# Mutating a minibinder against a DUF6626 family protein

The target is a DUF6626 family protein from Rhodobacterales, and the sequence used here may be just one domain of it. The binder is a 72-residue minibinder.

Target sequence: MLLMESIYKKLKAESLVENAEAFSQKWCNRSRSWYAVQKCSNSDLSVQAAVACLRRSQARLIISHLQRKRLGSAIDAEIETLRDVISCLEAHLRDKHCILSVVPVEVRKPKML

Starting binder sequence: NQEQEEEQLSEEEQQELQARDLAEMILNYLREEGIVAAANPAYQQRFIDLLRENTEEGMERAYRMAERALNQ

Folding the sequences together gives this model.
Amino acid sequence: MLLMESIYKKLKAESLVENAEAFSQKWCNRSRSWYAVQKCSNSDLSVQAAVACLRRSQARLIISHLQRKRLGSAIDAEIETLRDVISCLEAHLRDKHCILSVVPVEVRKPKML
Amino acid sequence: NQEQEEEQLSEEEQQELQARDLAEMILNYLREEGIVAAANPAYQQRFIDLLRENTEEGMERAYRMAERALNQ
């Protein structure tokens, strides 16, 4: 399974993305058809798509941490999913593209540190 | 893959557009929570500036700025 497909399914399961077109445009900063084209050609995340997806995941994680004060443990599944997605993207960038980190510090607390 | 060598949109232009999208995502959440400041253009620009840095410090400041607004 392509990493982009694993990430898309995780995000969709948490209702963080509605469909593949939104994943392509809003999470990966690509054209609406990008995911379908990539899946059809068995091509995974490029550097640009992975970085875009990583940055959006980190921004959404900020929102989830802010929400946790009001929603309590109900948001914990979303937070864990976002942390998993971020970890996979960082590993992909490191292993496939030799990029060590886009954000050097892991978000472990509501205050990003 | 991006064979256009990023000349179609420079890396700076792509990063700027993304910074604005990410800022809007956070600002929209604050507006949904009733934070009047989130509609202020200067406040909005501050989030864009912080996210444009693409650094741990910028992300942390953006988080704290949003947190302060929610706690008021």

The starting site lies along a target helix, where Ala59, Ile62, Ile63 and Leu66 form a nonpolar strip. The target's Arg55 and Arg56 sit toward one end, and its Lys69 and Arg70 toward the other. The binder covers this surface mainly with helices 1 and 3.

All structures and changes in binding described here are computed, not measured. Each variant is built on, and compared with, the best design so far, called the current lead.

## 1. Leu70Tyr

Binding to the target under Leu70Tyr is predicted to improve. The binder's Leu70, on helix 3, packs against target Leu66. Tyrosine keeps that contact, extends it to target Lys69 and Arg70, and hydrogen bonds to the arginine. Elsewhere, binder Ile26 picks up target Ala59, while binder Tyr63 loses target Leu66. A polar-tipped ring plausibly suits this charged edge of the site, although the gain need not come from its own contacts. This variant becomes the current lead.

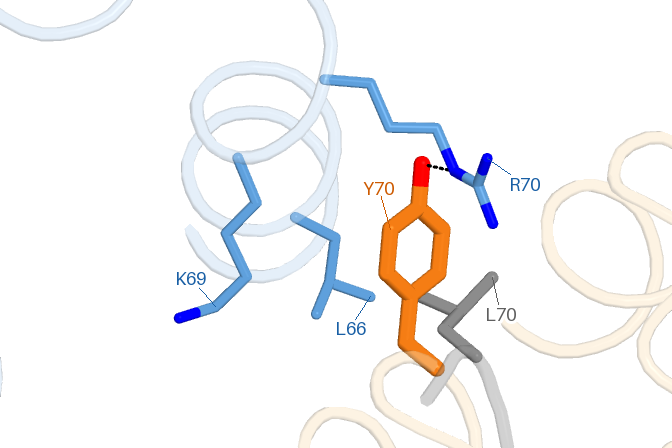
Leu70Tyr beside target Leu66, Lys69 and Arg70, with the old side chain in gray, the new one in orange and target residues in blue. Dashes in these pictures mark polar contacts in a single prediction; some don't hold up in repeat predictions, and the text doesn't count them.

## 2. Met25Glu

With Met25Glu on the binder, predicted affinity roughly matches the current lead. Met25, on helix 1, lies against target Ala59, Arg60 and Ile63. Glutamate gives up this packing and forms a salt bridge with target Arg56. The new charge pair may offset the lost nonpolar contact. The lead keeps methionine.

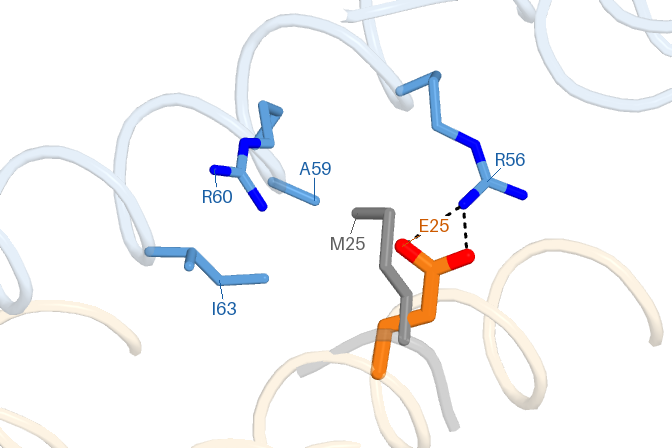
Met25Glu with target Arg56, Ala59, Arg60 and Ile63.

## 3. Gln18Met

Gln18Met renders the binder much less sticky toward the target in the model. On helix 1, Gln18 packs against target Ala52 and Arg55, hydrogen bonding to the backbone of the first and to the arginine as well. Methionine retains the packing but lacks the amide that makes those bonds, and the pose shifts. The polar contacts probably help set the binder's position, so Gln18 stays.

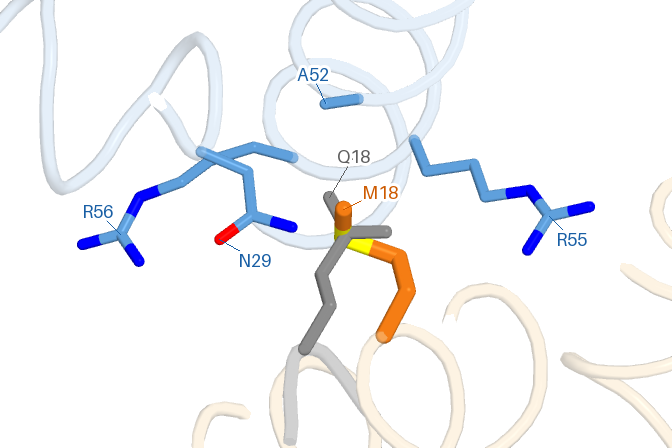
Gln18Met with target Asn29, Ala52, Arg55 and Arg56.

## 4. Met25Val

When Met25Val goes into the binder, predicted affinity falls sharply. Where methionine rests on target Ala59, Arg60 and Ile63, valine only grazes target Arg56 and Ile63. The binder moves, and its Gln18 loses the hydrogen bond to target Arg55. Valine seems too short to replace the packing and, unlike glutamate, has no charge to compensate. The mutation is dropped.

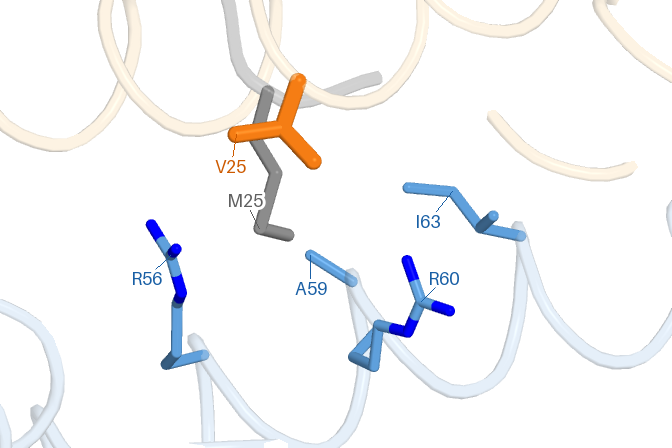
Met25Val with target Arg56, Ala59, Arg60 and Ile63.

## 5. Met59Glu

With Met59Glu, predicted binding gets far worse. The binder's Met59, on helix 3, packs against target Gln58 and Ile62. The variant cannot be placed on the target with confidence, so its contacts are unknown. A likely cause is the cost of burying a carboxylate beside the nonpolar strip. Methionine is retained.

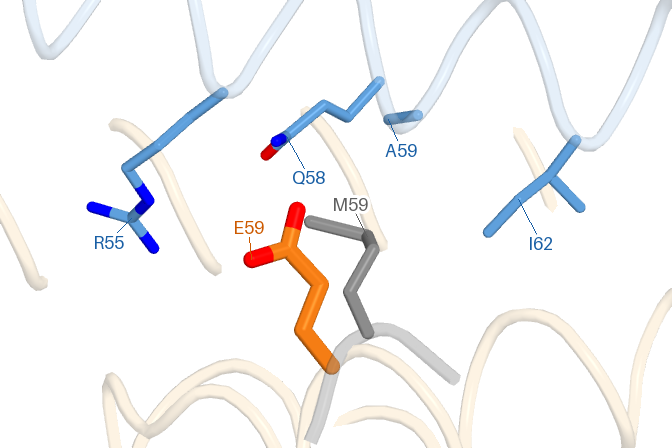
Met59Glu, with the variant laid onto the earlier design's pose, beside target Arg55, Gln58, Ala59 and Ile62.

## 6. Tyr70Ala

The outcome of Tyr70Ala is no real change in predicted binding. Alanine only brushes target Leu66 and Lys69, giving up tyrosine's closer packing and its hydrogen bond to target Arg70. Those contacts therefore look dispensable, and they do not by themselves explain tyrosine's advantage over leucine. With no gain on offer, the lead keeps Tyr70.

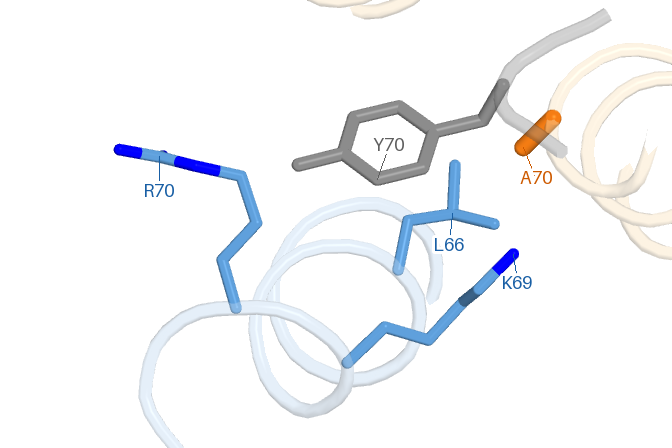
Tyr70Ala with target Leu66, Lys69 and Arg70.

## 7. Met25Trp

Binding under Met25Trp is predicted to be severely impaired. Tryptophan packs on target Arg56 and Ala59 but loses methionine's contacts with target Arg60 and Ile63. In the shifted pose, binder Tyr63 and Ala66 settle against target Leu66, while binder Gln18 loses its hold on target Ala52 and its hydrogen bond to target Arg55. The rigid ring may displace helix 1 where the slimmer, flexible methionine and glutamate fit. The lead is unchanged.

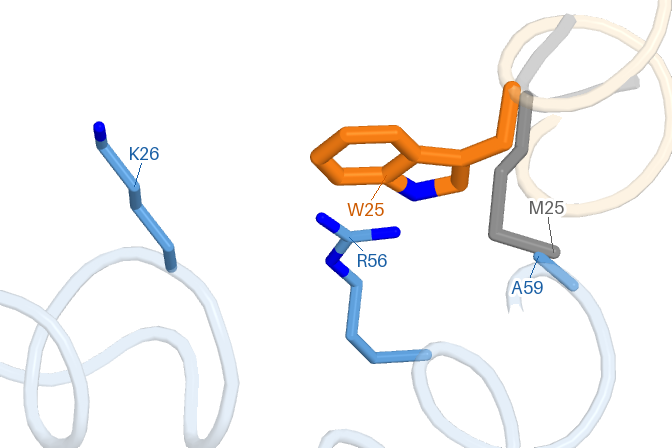
Met25Trp, with the old binder laid onto the new pose, beside target Lys26, Arg56 and Ala59.

## 8. Ala62Trp

With Ala62Trp on the binder, computed affinity drops far below the current lead. Ala62, on helix 3, has no steady contact with the target, and the tryptophan variant yields no reliable pose. A lack of contacts does not mean there is spare room: the large ring may crowd the interface or disturb the binder's own helical packing. Alanine stays.

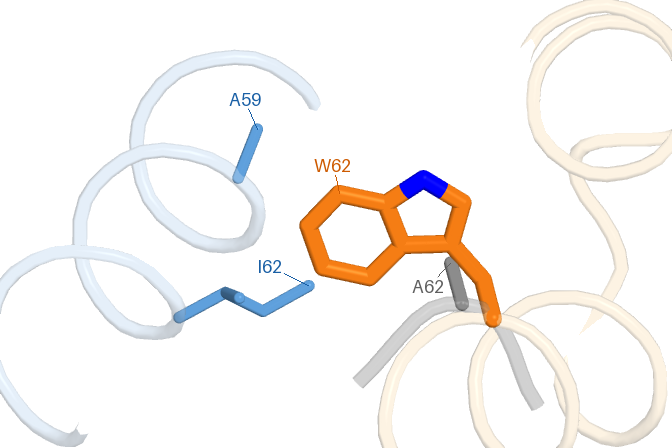
Ala62Trp, with the variant laid onto the earlier design's pose, beside target Ala59 and Ile62.

## 9. Ala66Gln

Ala66Gln is predicted to make the binder far less sticky toward the target. The binder's Ala66, also on helix 3, makes only glancing contact with target Ile62 and Leu66. With glutamine, the model finds no trustworthy arrangement of the complex. The space facing these nonpolar residues may be too tight for a larger side chain, and the mutation is not kept.

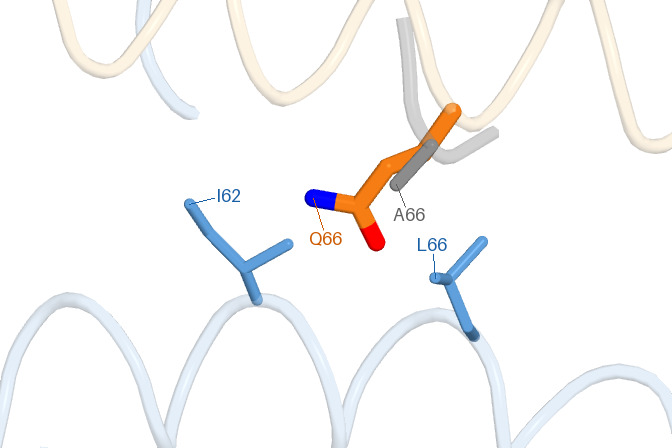
Ala66Gln with target Ile62 and Leu66.

## 10. Gln14Glu

When Gln14Glu is introduced, predicted affinity holds about steady. At this position on helix 1, glutamine and glutamate alike just graze Asn29 in a target loop. The added charge finds no partner in this pose, which probably explains the lack of effect. The lead keeps Gln14.

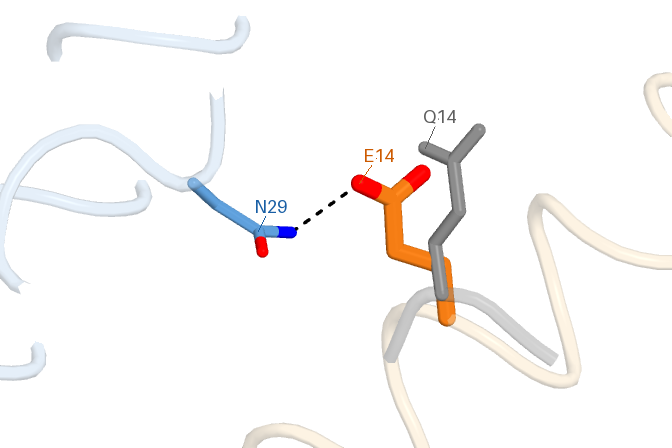
Gln14Glu with target Asn29.

## 11. Ile26Thr

For Ile26Thr, modelled binding gets much worse. Ile26, on helix 1, sits in the middle of the nonpolar strip, against target Ala59, Ile62 and Ile63. The threonine variant has no dependable pose. Threonine is branched like isoleucine but smaller and polar, so it would presumably underfill this spot and bury a hydroxyl. Isoleucine is retained.

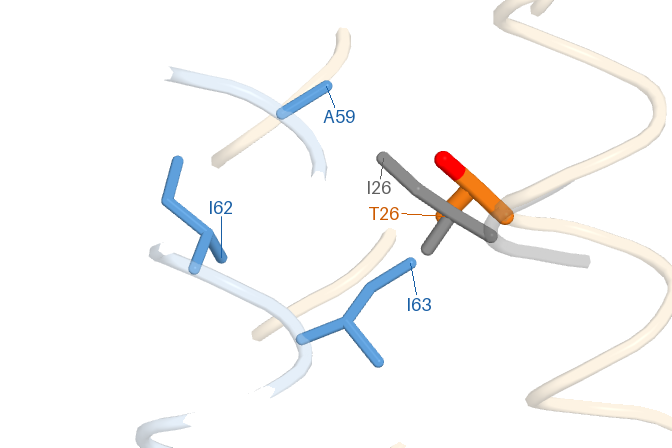
Ile26Thr with target Ala59, Ile62 and Ile63.

## 12. Glu6Gln

The predicted outcome of Glu6Gln is essentially unchanged binding. Position 6 lies in a loop near the binder's N-terminus, and neither side chain makes lasting contact with the target. Removing a charge away from the interface appears to matter little, and the lead stays as it is.

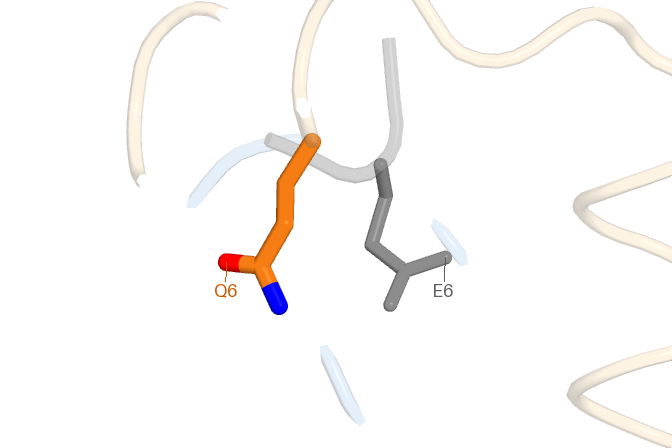
Glu6Gln, with the old binder laid onto the new pose and no target residue close enough to draw.

## 13. Leu22Gln

Under Leu22Gln, predicted binding improves. Leu22, on helix 1, packs against target Arg55, Arg56 and Ala59. Glutamine still packs on Arg55 and Ala59, and adds hydrogen bonds to target Gln58 and to Arg55, including its backbone.

The pose shifts, bringing in hydrogen bonds from the backbone of binder Arg52 to target Arg55 and from binder Asn54 to target Gln58. In exchange, binder Gln18 leaves target Ala52, and binder Asp21 loses its salt bridge with target Arg56. This arginine-rich patch seems to prefer a polar partner to a purely nonpolar one. The variant becomes the current lead.

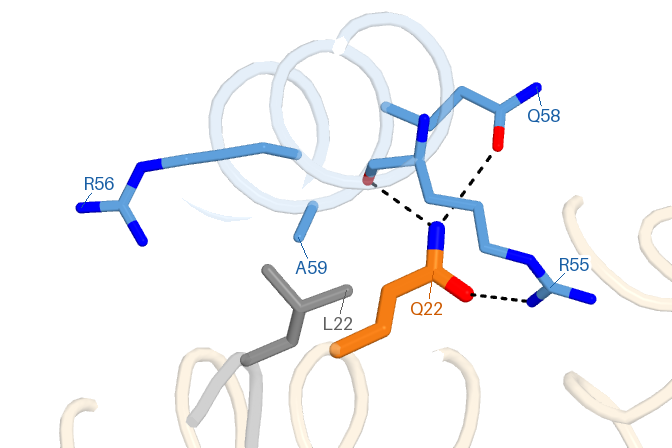
Leu22Gln with target Arg55, Arg56, Gln58 and Ala59.

## 14. Ala66Val

With Ala66Val on the binder, predicted affinity is greatly decreased relative to the current lead. Alanine lightly touches target Leu66, whereas valine makes no steady contact and the pose moves. Binder Ile26 gains target Ile63, but binder Gln18 loses target Arg55 and binder Met25 loses target Ala59. Since polar glutamine and nonpolar valine both fare badly here, size is the likelier problem, and valine's branching also suits a helix poorly. Ala66 remains.

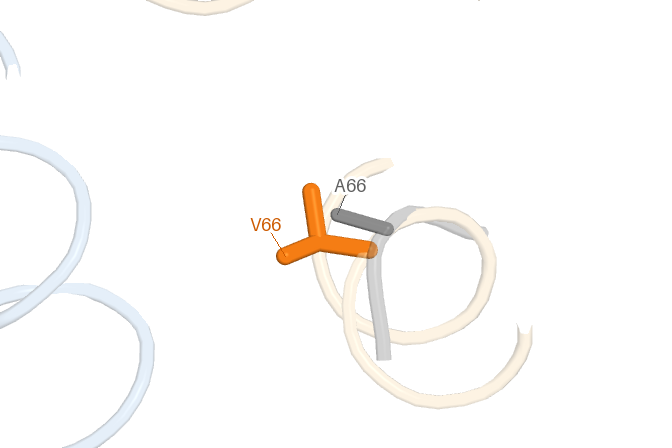
Ala66Val, with the old binder laid onto the new pose and no target residue close enough to draw.

## 15. Gln22Asp

Gln22Asp renders the binder stickier toward the target in the prediction. Aspartate gives up glutamine's hydrogen bonds to target Arg55 and Gln58. It keeps the packing on target Ala59, and now both packs against and forms a salt bridge with target Arg56.

The pose shifts again. Binder Glu11 pairs with target Arg30 and packs on target Gln48, and the backbone of binder Gln14 hydrogen bonds to target Asn29. Target Arg55 loses its contacts with binder Gln18 and the backbone of binder Leu51. The gain may reflect both the charge match and the wider reach of helix 1. This variant is the new lead.

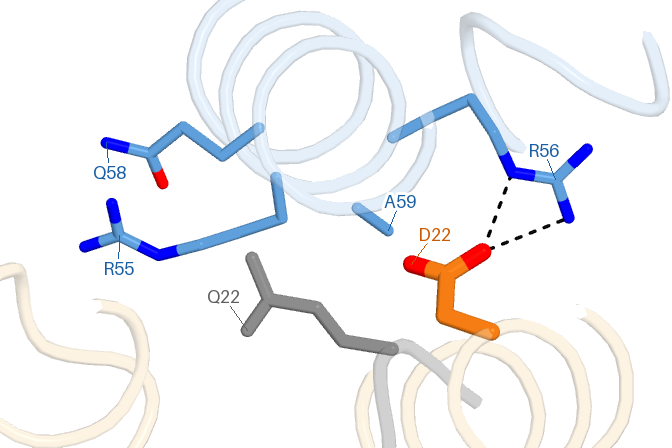
Gln22Asp with target Arg55, Arg56, Gln58 and Ala59.

## 16. Glu33Asp

When Glu33Asp goes into the binder, predicted affinity falls. Glu33, on helix 1, both packs against target Arg70 and forms a salt bridge with it. The shorter aspartate keeps only the bridge. Binder Glu60 and Tyr70 also lose their packing on target Lys111 and Lys69, respectively, although new packing appears on target Arg55 and Leu66. Side-chain length seems to matter here as well as charge, so Glu33 stays.

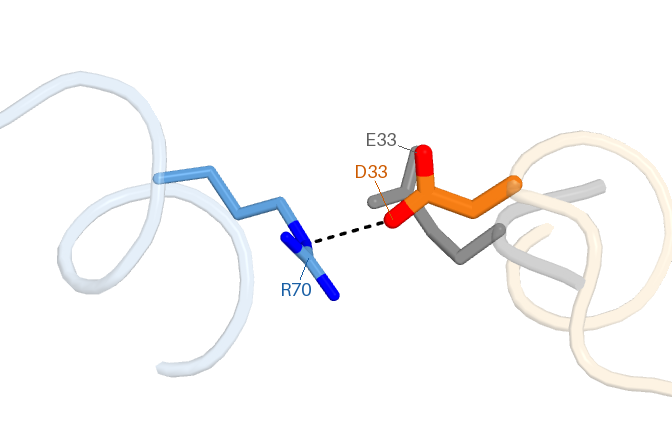
Glu33Asp with target Arg70.

## 17. Glu56Lys

With Glu56Lys, predicted binding gets worse. The binder's Glu56, on helix 3, lies near the like-charged target Glu90 but forms a salt bridge with target Lys111. Lysine loses that bridge and scarcely reaches Glu90. Binder Asn54 gains packing on target Arg55, while binder Glu11 and Gln14 lose their polar links to the target's Asn29 and Arg30 loop. The bridge appears to be worth more than relief from the repulsion, and the lead keeps glutamate.

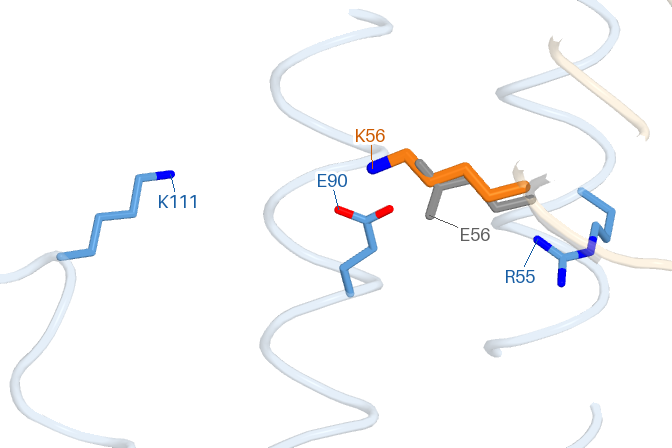
Glu56Lys with target Arg55, Glu90 and Lys111.

## 18. Tyr70Pro

The outcome of Tyr70Pro is a large loss of predicted binding. Tyrosine packs on target Leu66 and Lys69, whereas proline has no steady contact. Some packing appears elsewhere, but the backbone of binder Asn54 loses its hydrogen bond to target Arg55, and binder Met59 leaves target Ala59. Because alanine was tolerated in an earlier lead, the missing ring is an unlikely explanation. More probably proline, which has no backbone NH, distorts the end of helix 3. The mutation is not carried forward.

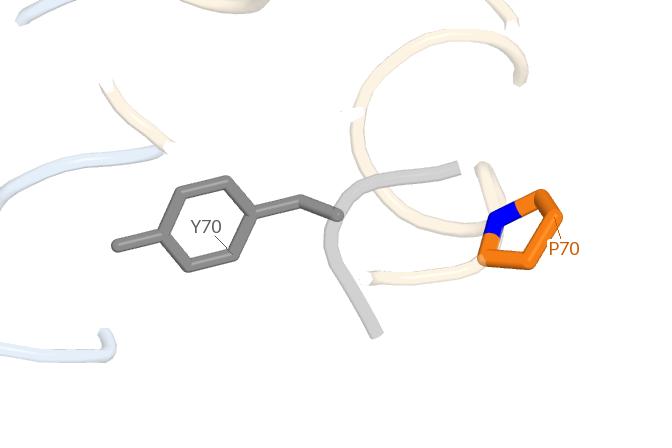
Tyr70Pro, with the old binder laid onto the new pose and no target residue close enough to draw.

## The best design

The best design is variant 15, which is Leu22Asp+Leu70Tyr relative to the start, with position 22 reached by way of glutamine. It is predicted to bind far better than the starting binder, and its interface is modelled with confidence.

Final binder sequence: NQEQEEEQLSEEEQQELQARDDAEMILNYLREEGIVAAANPAYQQRFIDLLRENTEEGMERAYRMAERAYNQ

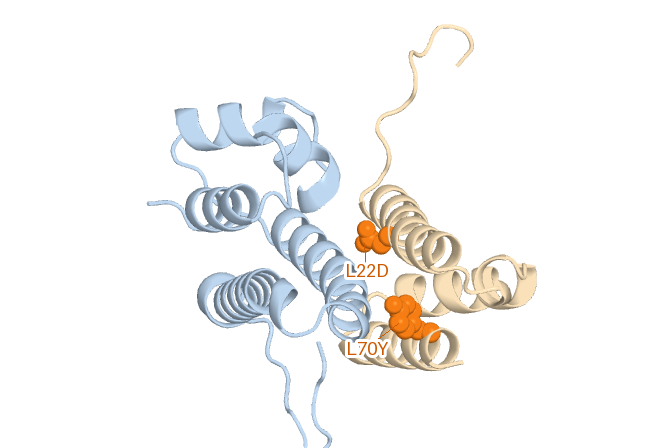
The whole final complex, with the target in pale blue, the binder in pale orange and the side chains that differ from the start as orange spheres.

## What this target wants from a binder

The predictions favor a nonpolar center with polar and acidic residues around it. Binder Met25, Ile26 and Met59 cover the target's nonpolar strip, helped by Tyr29 and Tyr63, which are untested. Positions 26 and 59 appear to need hydrophobic side chains. Position 25 accepts flexible methionine or glutamate, but neither valine nor tryptophan. Alanine is favored at binder positions 62 and 66, where every larger residue tried does much worse.

Around this center, the models favor aspartate at binder position 22 facing target Arg56, glutamate at 33 against target Arg70, and glutamate at 56 paired with target Lys111. Glutamine is preferred at binder position 18, where it hydrogen bonds to the backbone of target Ala52. Binder position 70 works with tyrosine or alanine.

The changes to avoid, according to these predictions, are polar substitutions at binder positions 26 and 59, added bulk where helix 3 approaches the target, proline in that helix, and shortening or reversing the charge of glutamates that already have a partner.